Reading a minibinder's interface with an SspB family protein

The target, an SspB family protein from an unclassified Sphingobium: MSDDLPDSLIPYDEIVQEALRAVVGRVLGEVQTTGGLPGAHHFYITFKTQALGVDIPRHLIERFPDEMTIVLQNKFWDLKVSDVHFEVSLTFSQVAAHLVIPFSAITAFVDPAVNFALQFQVQGDEAPEPHEAAENDAPQAVAEDGSNVVTVDFGKKK

The starting binder, a 75-residue minibinder: QYFYPYENPSEYLQDLLLEAQEILRKRRGPGGEREVERIFEEAIRRARSARLRRKLRSILAFLREEMALRRRRAQ

Predicted structure:
């Protein structure tokens, strides 16, 4: 099936992943600028706890050795957004924790208020796929099936 | 009777999400999933505001997508 198409010398999958990670940075940058989330927005951010550049308290890594989800709502502080990561302080079981999370470590970003979701493959993953071979390649294309997951797709479908 | 164990609902919701994810990690399969479902159904039943119920339902929907994804990866 996929052997009818040549491999692309342009790494579109990587470029798309980088662009979509930049969306998360832009959204969090707006939150930093305004000092809070507008309206009913809140974010579910899932990341690989042991990915390169993640800096979180050890007990969180012990509790969640693979992935962890944080919820950004009204109670967070020290949100700082750079080109490569964000930092934020949250309370977990009444104990404050400061987190440093590279965008490359993020596996999901979800804003359920508007049914917006991005899913990412972690950098250095095991199996790069040919671009056209996977029906649900990254970003996940769950357009218009009525689910609560909305995947942003920019290419053929606009 | 108690209706908010926390002063800030955001902290309660974060802790409940993490407890659910820990249950799912430690109890793979339908038993852990049913336990998470029961925890959230009870939390929603006891919630005193529509806003809190909506947020609990949002987290449960997020967890259901995660459960579905885990089932796909396992089989």

The binder's first and third helices lie against target strands carrying H42, Y44, T69, V71 and F92, bordered by target R63, F64, K75 and Q94. All structures and changes in binding here are computed, with none measured. Each mutant is compared with the baseline, the best design so far. Target residues are labelled as such; all others are the binder's.

Problem. In the first helix, D15 hydrogen-bonds to target S93's backbone, L17 rests on target Y44 and T69, and Q21 hydrogen-bonds to target T69. Is D15E+L17F+Q21E affinity-enhancing, affinity-reducing or neutral?

Solution. Strongly affinity-reducing, by prediction, with no reliable pose. Added bulk or charge may disturb a close fit, but the swaps cannot be judged separately.

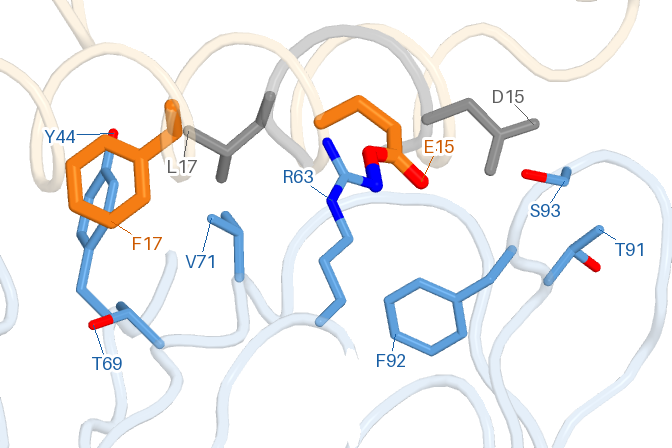
L17F and D15E near target Y44, T69 and S93, with old side chains gray, new ones orange and target residues blue. The close-ups each come from a single predicted structure, whose polar contacts are dashed; the text counts only contacts that most of the models share.

Problem. D15 bonds to target S93, E19 grazes target R63, and I59 meets target Y44 through packing and a backbone hydrogen bond. Does D15S+E19L+I59D bind more tightly or more loosely than the baseline?

Solution. Far more loosely, the model predicts, and it cannot place the binder with confidence. Serine may fall short of target S93, or aspartate may unsettle the third helix.

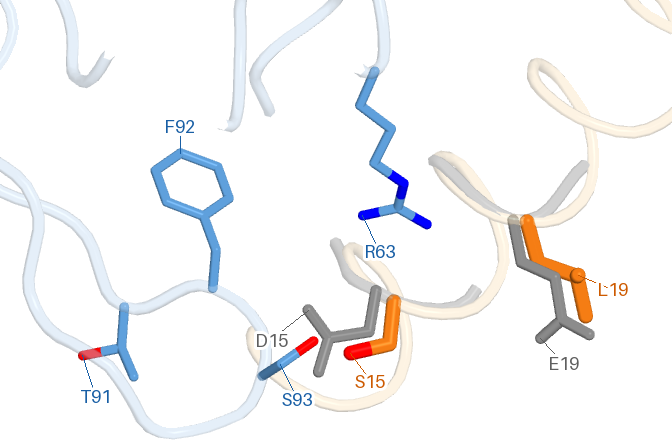
D15S and E19L, overlaid on the baseline's pose, near target R63 and S93.

Problem. L13 brushes target Q73, L18 nestles against target F64, M68 and F92, and F62 lies on target Y44, T69 and V110. Would L13M+L18I+F62M make the binder stick better?

Solution. No, predicted binding is much worse, and the pose is uncertain. All the swaps stay hydrophobic, so shape may matter as well as greasiness.

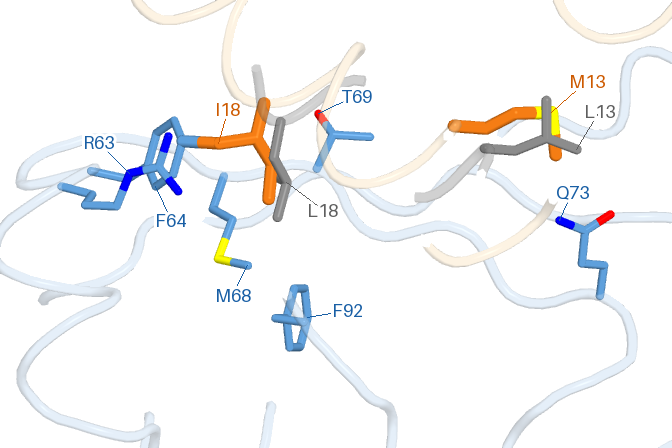
L18I and L13M near target F64, M68, F92 and Q73.

Problem. E22 packs against target R63 and F64 and forms a salt bridge with that arginine. K55 skims target Y44 and Q73, while F62 covers target Y44, T69 and V110. Does E22Y+K55H+F62N improve complementarity?

Solution. No, computed binding worsens sharply, leaving no dependable pose. Removing an ion pair and an aromatic ring together could plausibly account for it.

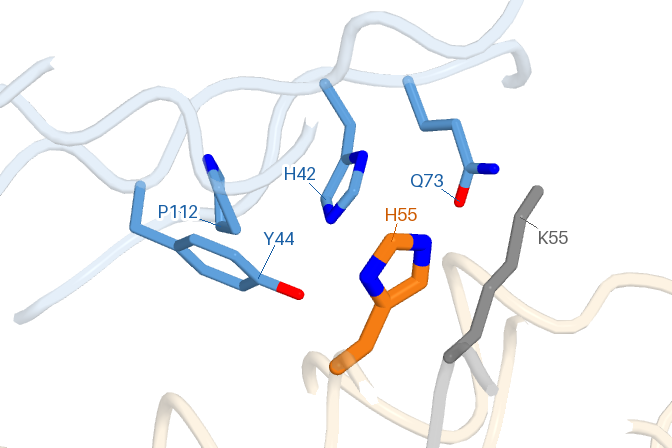
K55H near target H42, Y44 and Q73.

Problem. E66, in the third helix, sits near the like charge of target E67. How would you classify E66K?

Solution. As strongly affinity-reducing in the prediction. Yet K66 makes a salt bridge with target E67, and Q21 gains packing on target T69. These contacts do not explain the loss.

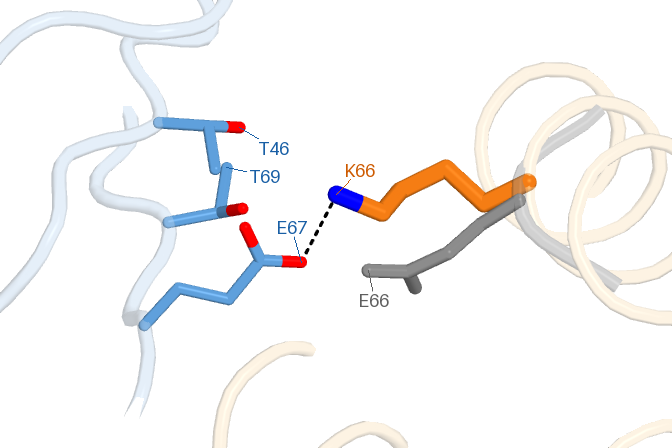
E66K near target E67, T46 and T69.

Problem. E11 forms a salt bridge with target K75, packs on target T91 and Q94, and bonds to the latter's backbone. Is binding tighter or looser with E11L?

Solution. It is predicted to be looser. Leucine retains only the packing on target T91, suggesting that hydrophobic contact cannot replace an acid beside the target's lysine.

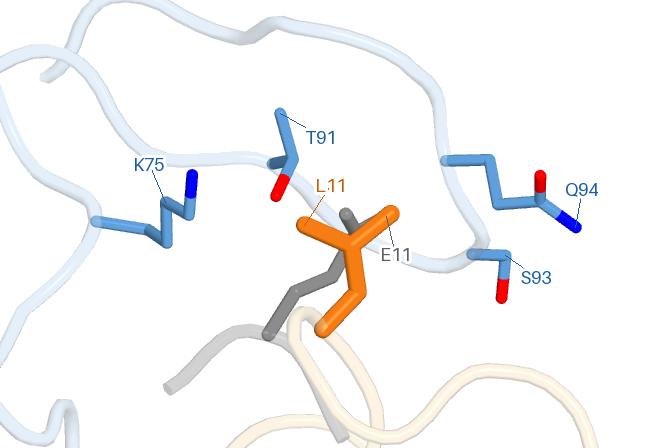
E11L near target K75, T91 and Q94.

Problem. L18 sits against target F64, M68 and F92, K55 just reaches target Y44 and Q73, and F62 rests on target Y44, T69 and V110. Does L18M+K55V+F62R help the binder hold on?

Solution. No, modelled binding is far worse, with no convincing pose. Flexible methionine and charged arginine may fit these largely nonpolar patches poorly.

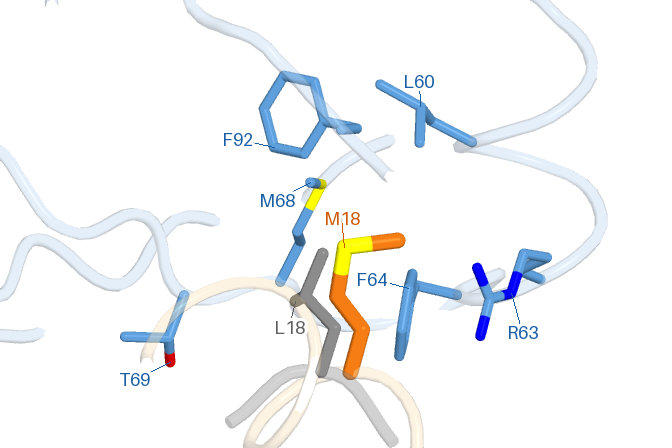
L18M near target F64, M68 and F92.

Problem. Y6, in the opening loop, grazes target Q94. D15 bonds to target S93's backbone, and R25 bonds to target R63's backbone while leaning on target P65. Does Y6F+D15F+R25F improve the fit?

Solution. No, predicted binding falls steeply. F6 still grazes target Q94, F15 only skims target S93, and F25 keeps the contact with target P65. Phenylalanine side chains cannot make the old hydrogen bonds, which may account for part of the loss.

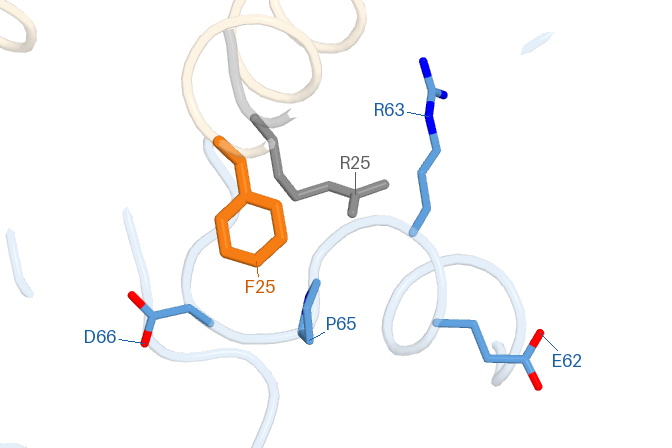
R25F near target R63 and P65.

Problem. N8 touches target K75, A43 in the second helix has no lasting target contact, and S58 hydrogen-bonds to target H42 and Y44. Does N8H+A43M+S58Y enhance affinity, reduce it or leave it alone?

Solution. It reduces predicted affinity. H8 and M43 make no stable contact, and Y58 trades serine's bonds for packing on target H42 and P112. I59 loses its bond to target Y44, and E22 its packing on target R63. Perhaps the large ring displaces the helix.

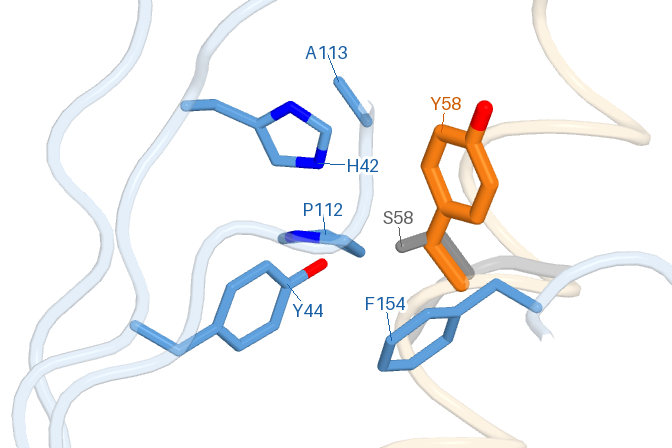
S58Y near target H42, Y44 and P112.

Problem. F62 spans target Y44, T69 and V110. Does F62M alone bind more tightly or more loosely?

Solution. More loosely, according to the model. Methionine reaches only target Y44, to which S58 and I59 lose their hydrogen bonds. New contacts from S10 to target N74 and K55 to target H42 apparently fail to compensate. The ring probably helps seat the third helix.

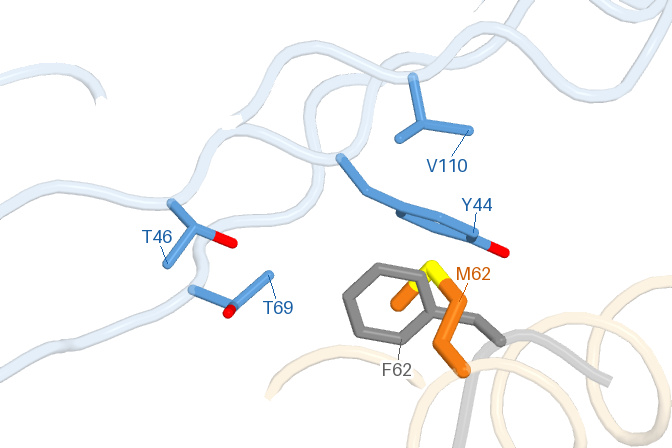
F62M near target Y44, T69 and V110.

Problem. Q21 hydrogen-bonds to both the backbone and side chain of target T69. Will Q21V stick better?

Solution. No, it is predicted to bind much worse, and no trustworthy pose emerges. Valine is short and nonpolar, so this lone swap suggests that glutamine's bonds help anchor the binder.

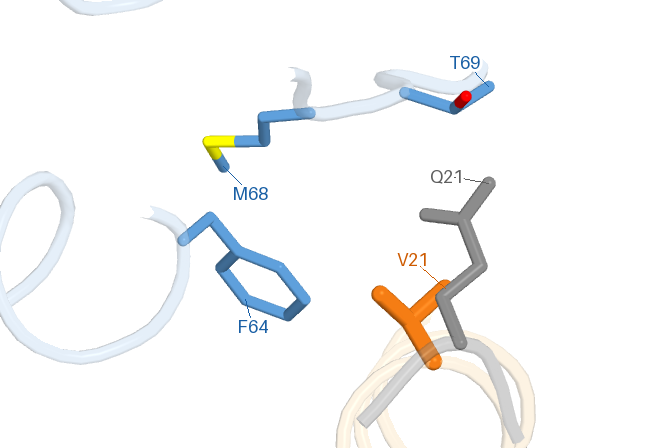
Q21V, overlaid on the baseline's pose, near target M68 and T69.

Problem. E11 pairs with target K75, touches target T91 and Q94, and bonds to the latter's backbone. Does E11D improve complementarity?

Solution. Yes, predicted binding improves, and this mutant becomes the baseline. D11 gives up target Q94 but keeps the salt bridge and the contact with target T91, and now packs against target K75. The shorter acid seems to fit the lysine more snugly.

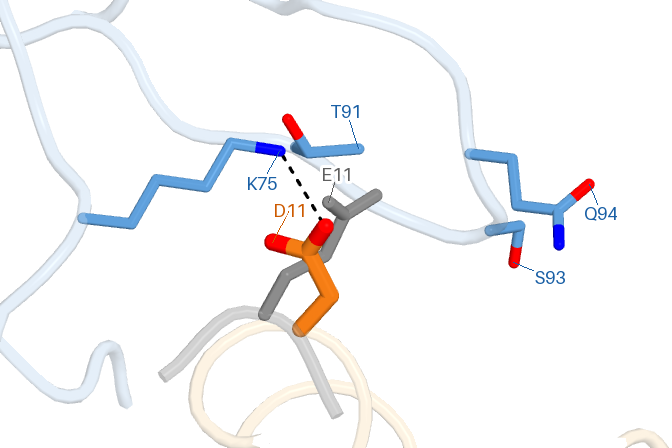
E11D near target K75, T91 and Q94.

Problem. R54, in the third helix, makes no persistent target contact. Which class does R54E belong in: enhancing, reducing or neutral?

Solution. Neutral, as computed, so the swap is not kept. E54 also stays clear of the target, which probably makes the charge reversal tolerable.

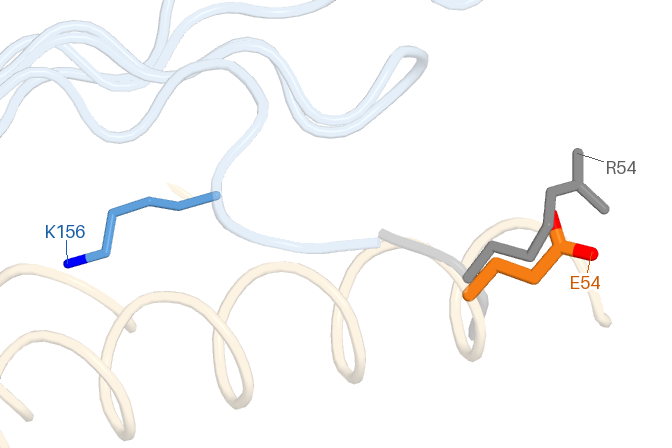
R54E with target K156.

Problem. D11 pairs with target K75 and touches target T91, R53 has no regular contact, and R72 brushes target E132. Is D11S+R53L+R72K tighter or looser than the baseline?

Solution. Looser, by prediction, and the pose shifts. S11 keeps target T91 and bonds to target Q94's backbone, while L53 and K72 make no lasting contact. L17 picks up target Y44, and K55 bonds to target N74. The missing salt bridge is a likely cause, echoing E11L, though it is not isolated here.

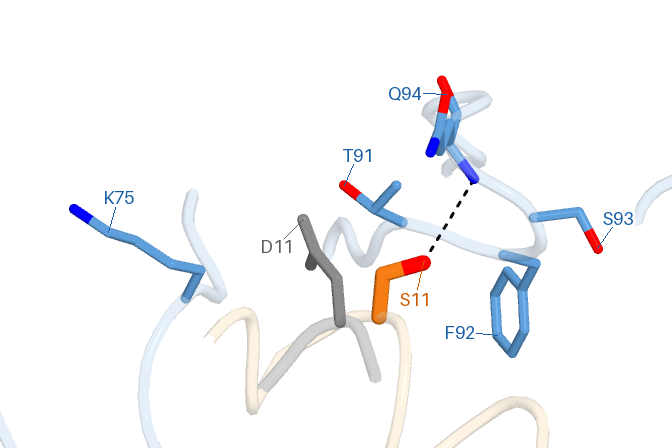
D11S near target K75, T91 and Q94.

Problem. In this baseline L17 rests on target T69, Q21 bonds to that same threonine, and S58 bonds to target H42 and Y44. Does L17Y+Q21V+S58I give a better grip?

Solution. No, expected binding is far worse, without a credible pose. Q21V did as much alone on the starting design, so it may suffice here.

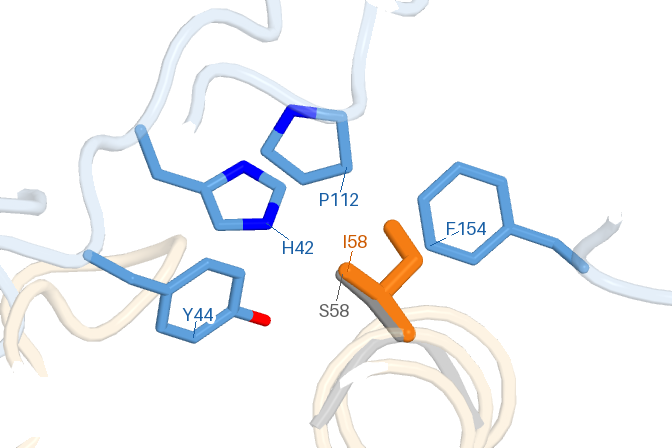
S58I, overlaid on the baseline's pose, near target H42, Y44 and P112.

Problem. N8 touches target K75, S10 rests on target Q73, and E19 only grazes target R63. Does N8H+S10D+E19D make the surfaces match better?

Solution. Yes, modelled binding improves, and all three swaps join the baseline. H8 stays on target K75. D10 packs against target Q73 and K75 and bonds to the backbone of target N74 and K75. D19 forms a salt bridge with target R63, and L17 regains target Y44. Short acids plausibly suit these basic spots, though no single swap can claim the gain.

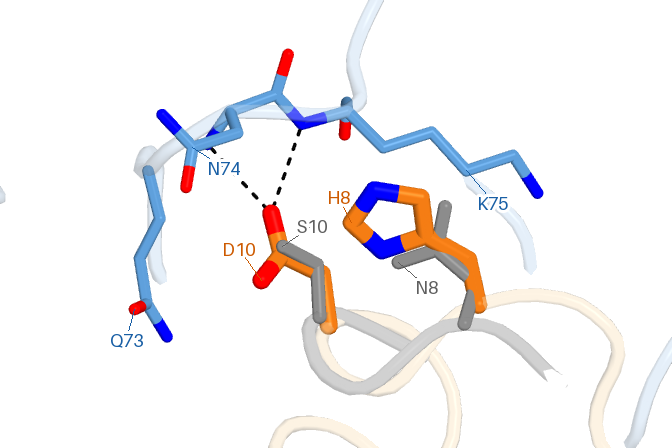
S10D and N8H near target Q73, N74 and K75.

Problem. S58 bonds to target H42 and Y44, I59 packs on that tyrosine and bonds to it through the backbone, and L69 skims target Q119. How would you classify S58D+I59E+L69E?

Solution. Neutral in the prediction, so the baseline stands. D58 keeps the bond to target H42 and exchanges target Y44 for packing on target P112. E59 preserves isoleucine's contacts, and E69 makes none that last. Glutamate may be tolerated at 59 because a backbone bond needs no particular side chain.

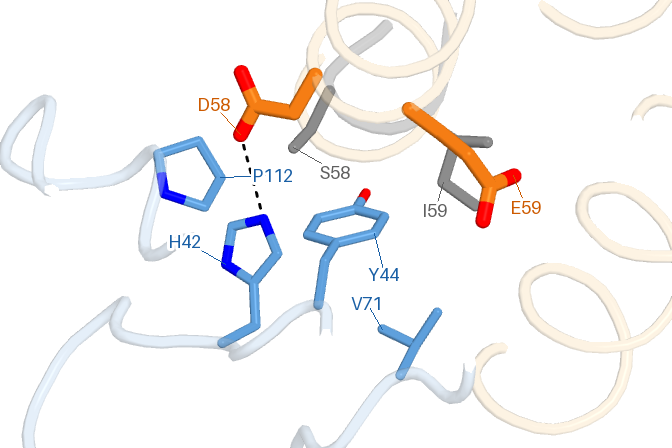
S58D and I59E near target H42, Y44 and P112.

Problem. R25 now contacts the target only by a hydrogen bond to target R63's backbone. Does R25V tighten or loosen binding?

Solution. Neither; it is predicted to bind about as well and is not adopted. V25 has no steady contact, so the bond appears dispensable. In hindsight, this points toward D15F in the earlier phenylalanine mutant, without proving it responsible.

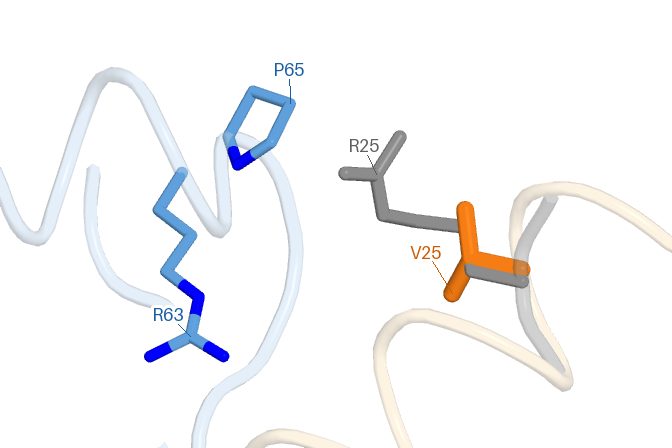
R25V near target R63 and P65.

The best design overall carries N8H+S10D+E11D+E19D. It has a confidently modelled interface and is predicted to bind far better than the start.

Its sequence is: QYFYPYEHPDDYLQDLLLDAQEILRKRRGPGGEREVERIFEEAIRRARSARLRRKLRSILAFLREEMALRRRRAQ

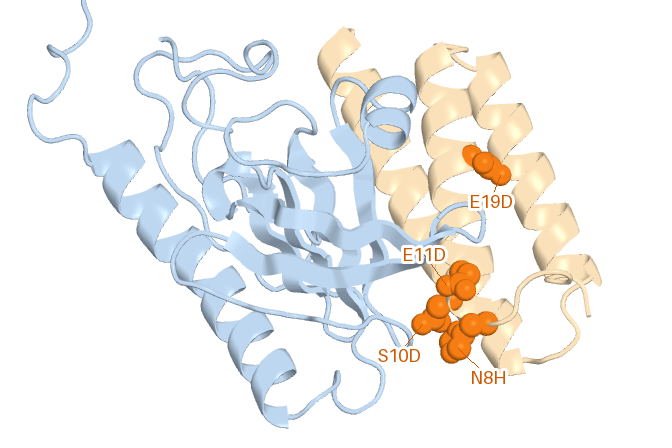
The final complex, with the target pale blue, the binder pale orange and side chains that differ from the start as orange spheres.

What does this target want from a binder? The predictions favor short acids along the first helix: aspartate at 11 beside target K75 and, on joint evidence with H8, at 10 near the same lysine and at 19 beside target R63. They favor glutamine at 21 for bonding to target T69, and phenylalanine at 62 across target Y44, T69 and V110.

Other contacts look worth keeping, although none was tested alone. Q14 bonds to the backbone of target T69 and V71, D15 to that of target S93, and E22 pairs with target R63. L17 and L18 supply hydrophobic packing, and a small polar residue at 58 reaches target H42. Positions 25 and 54 tolerate the swaps tried singly, as do 58, 59 and 69 when made acidic together.

The predictions argue against losing the acid at 11, the amide at 21 or the ring at 62, and more tentatively against bulk at 15 or 58. They also disfavor lysine at 66, a reminder that a new salt bridge need not make a better design.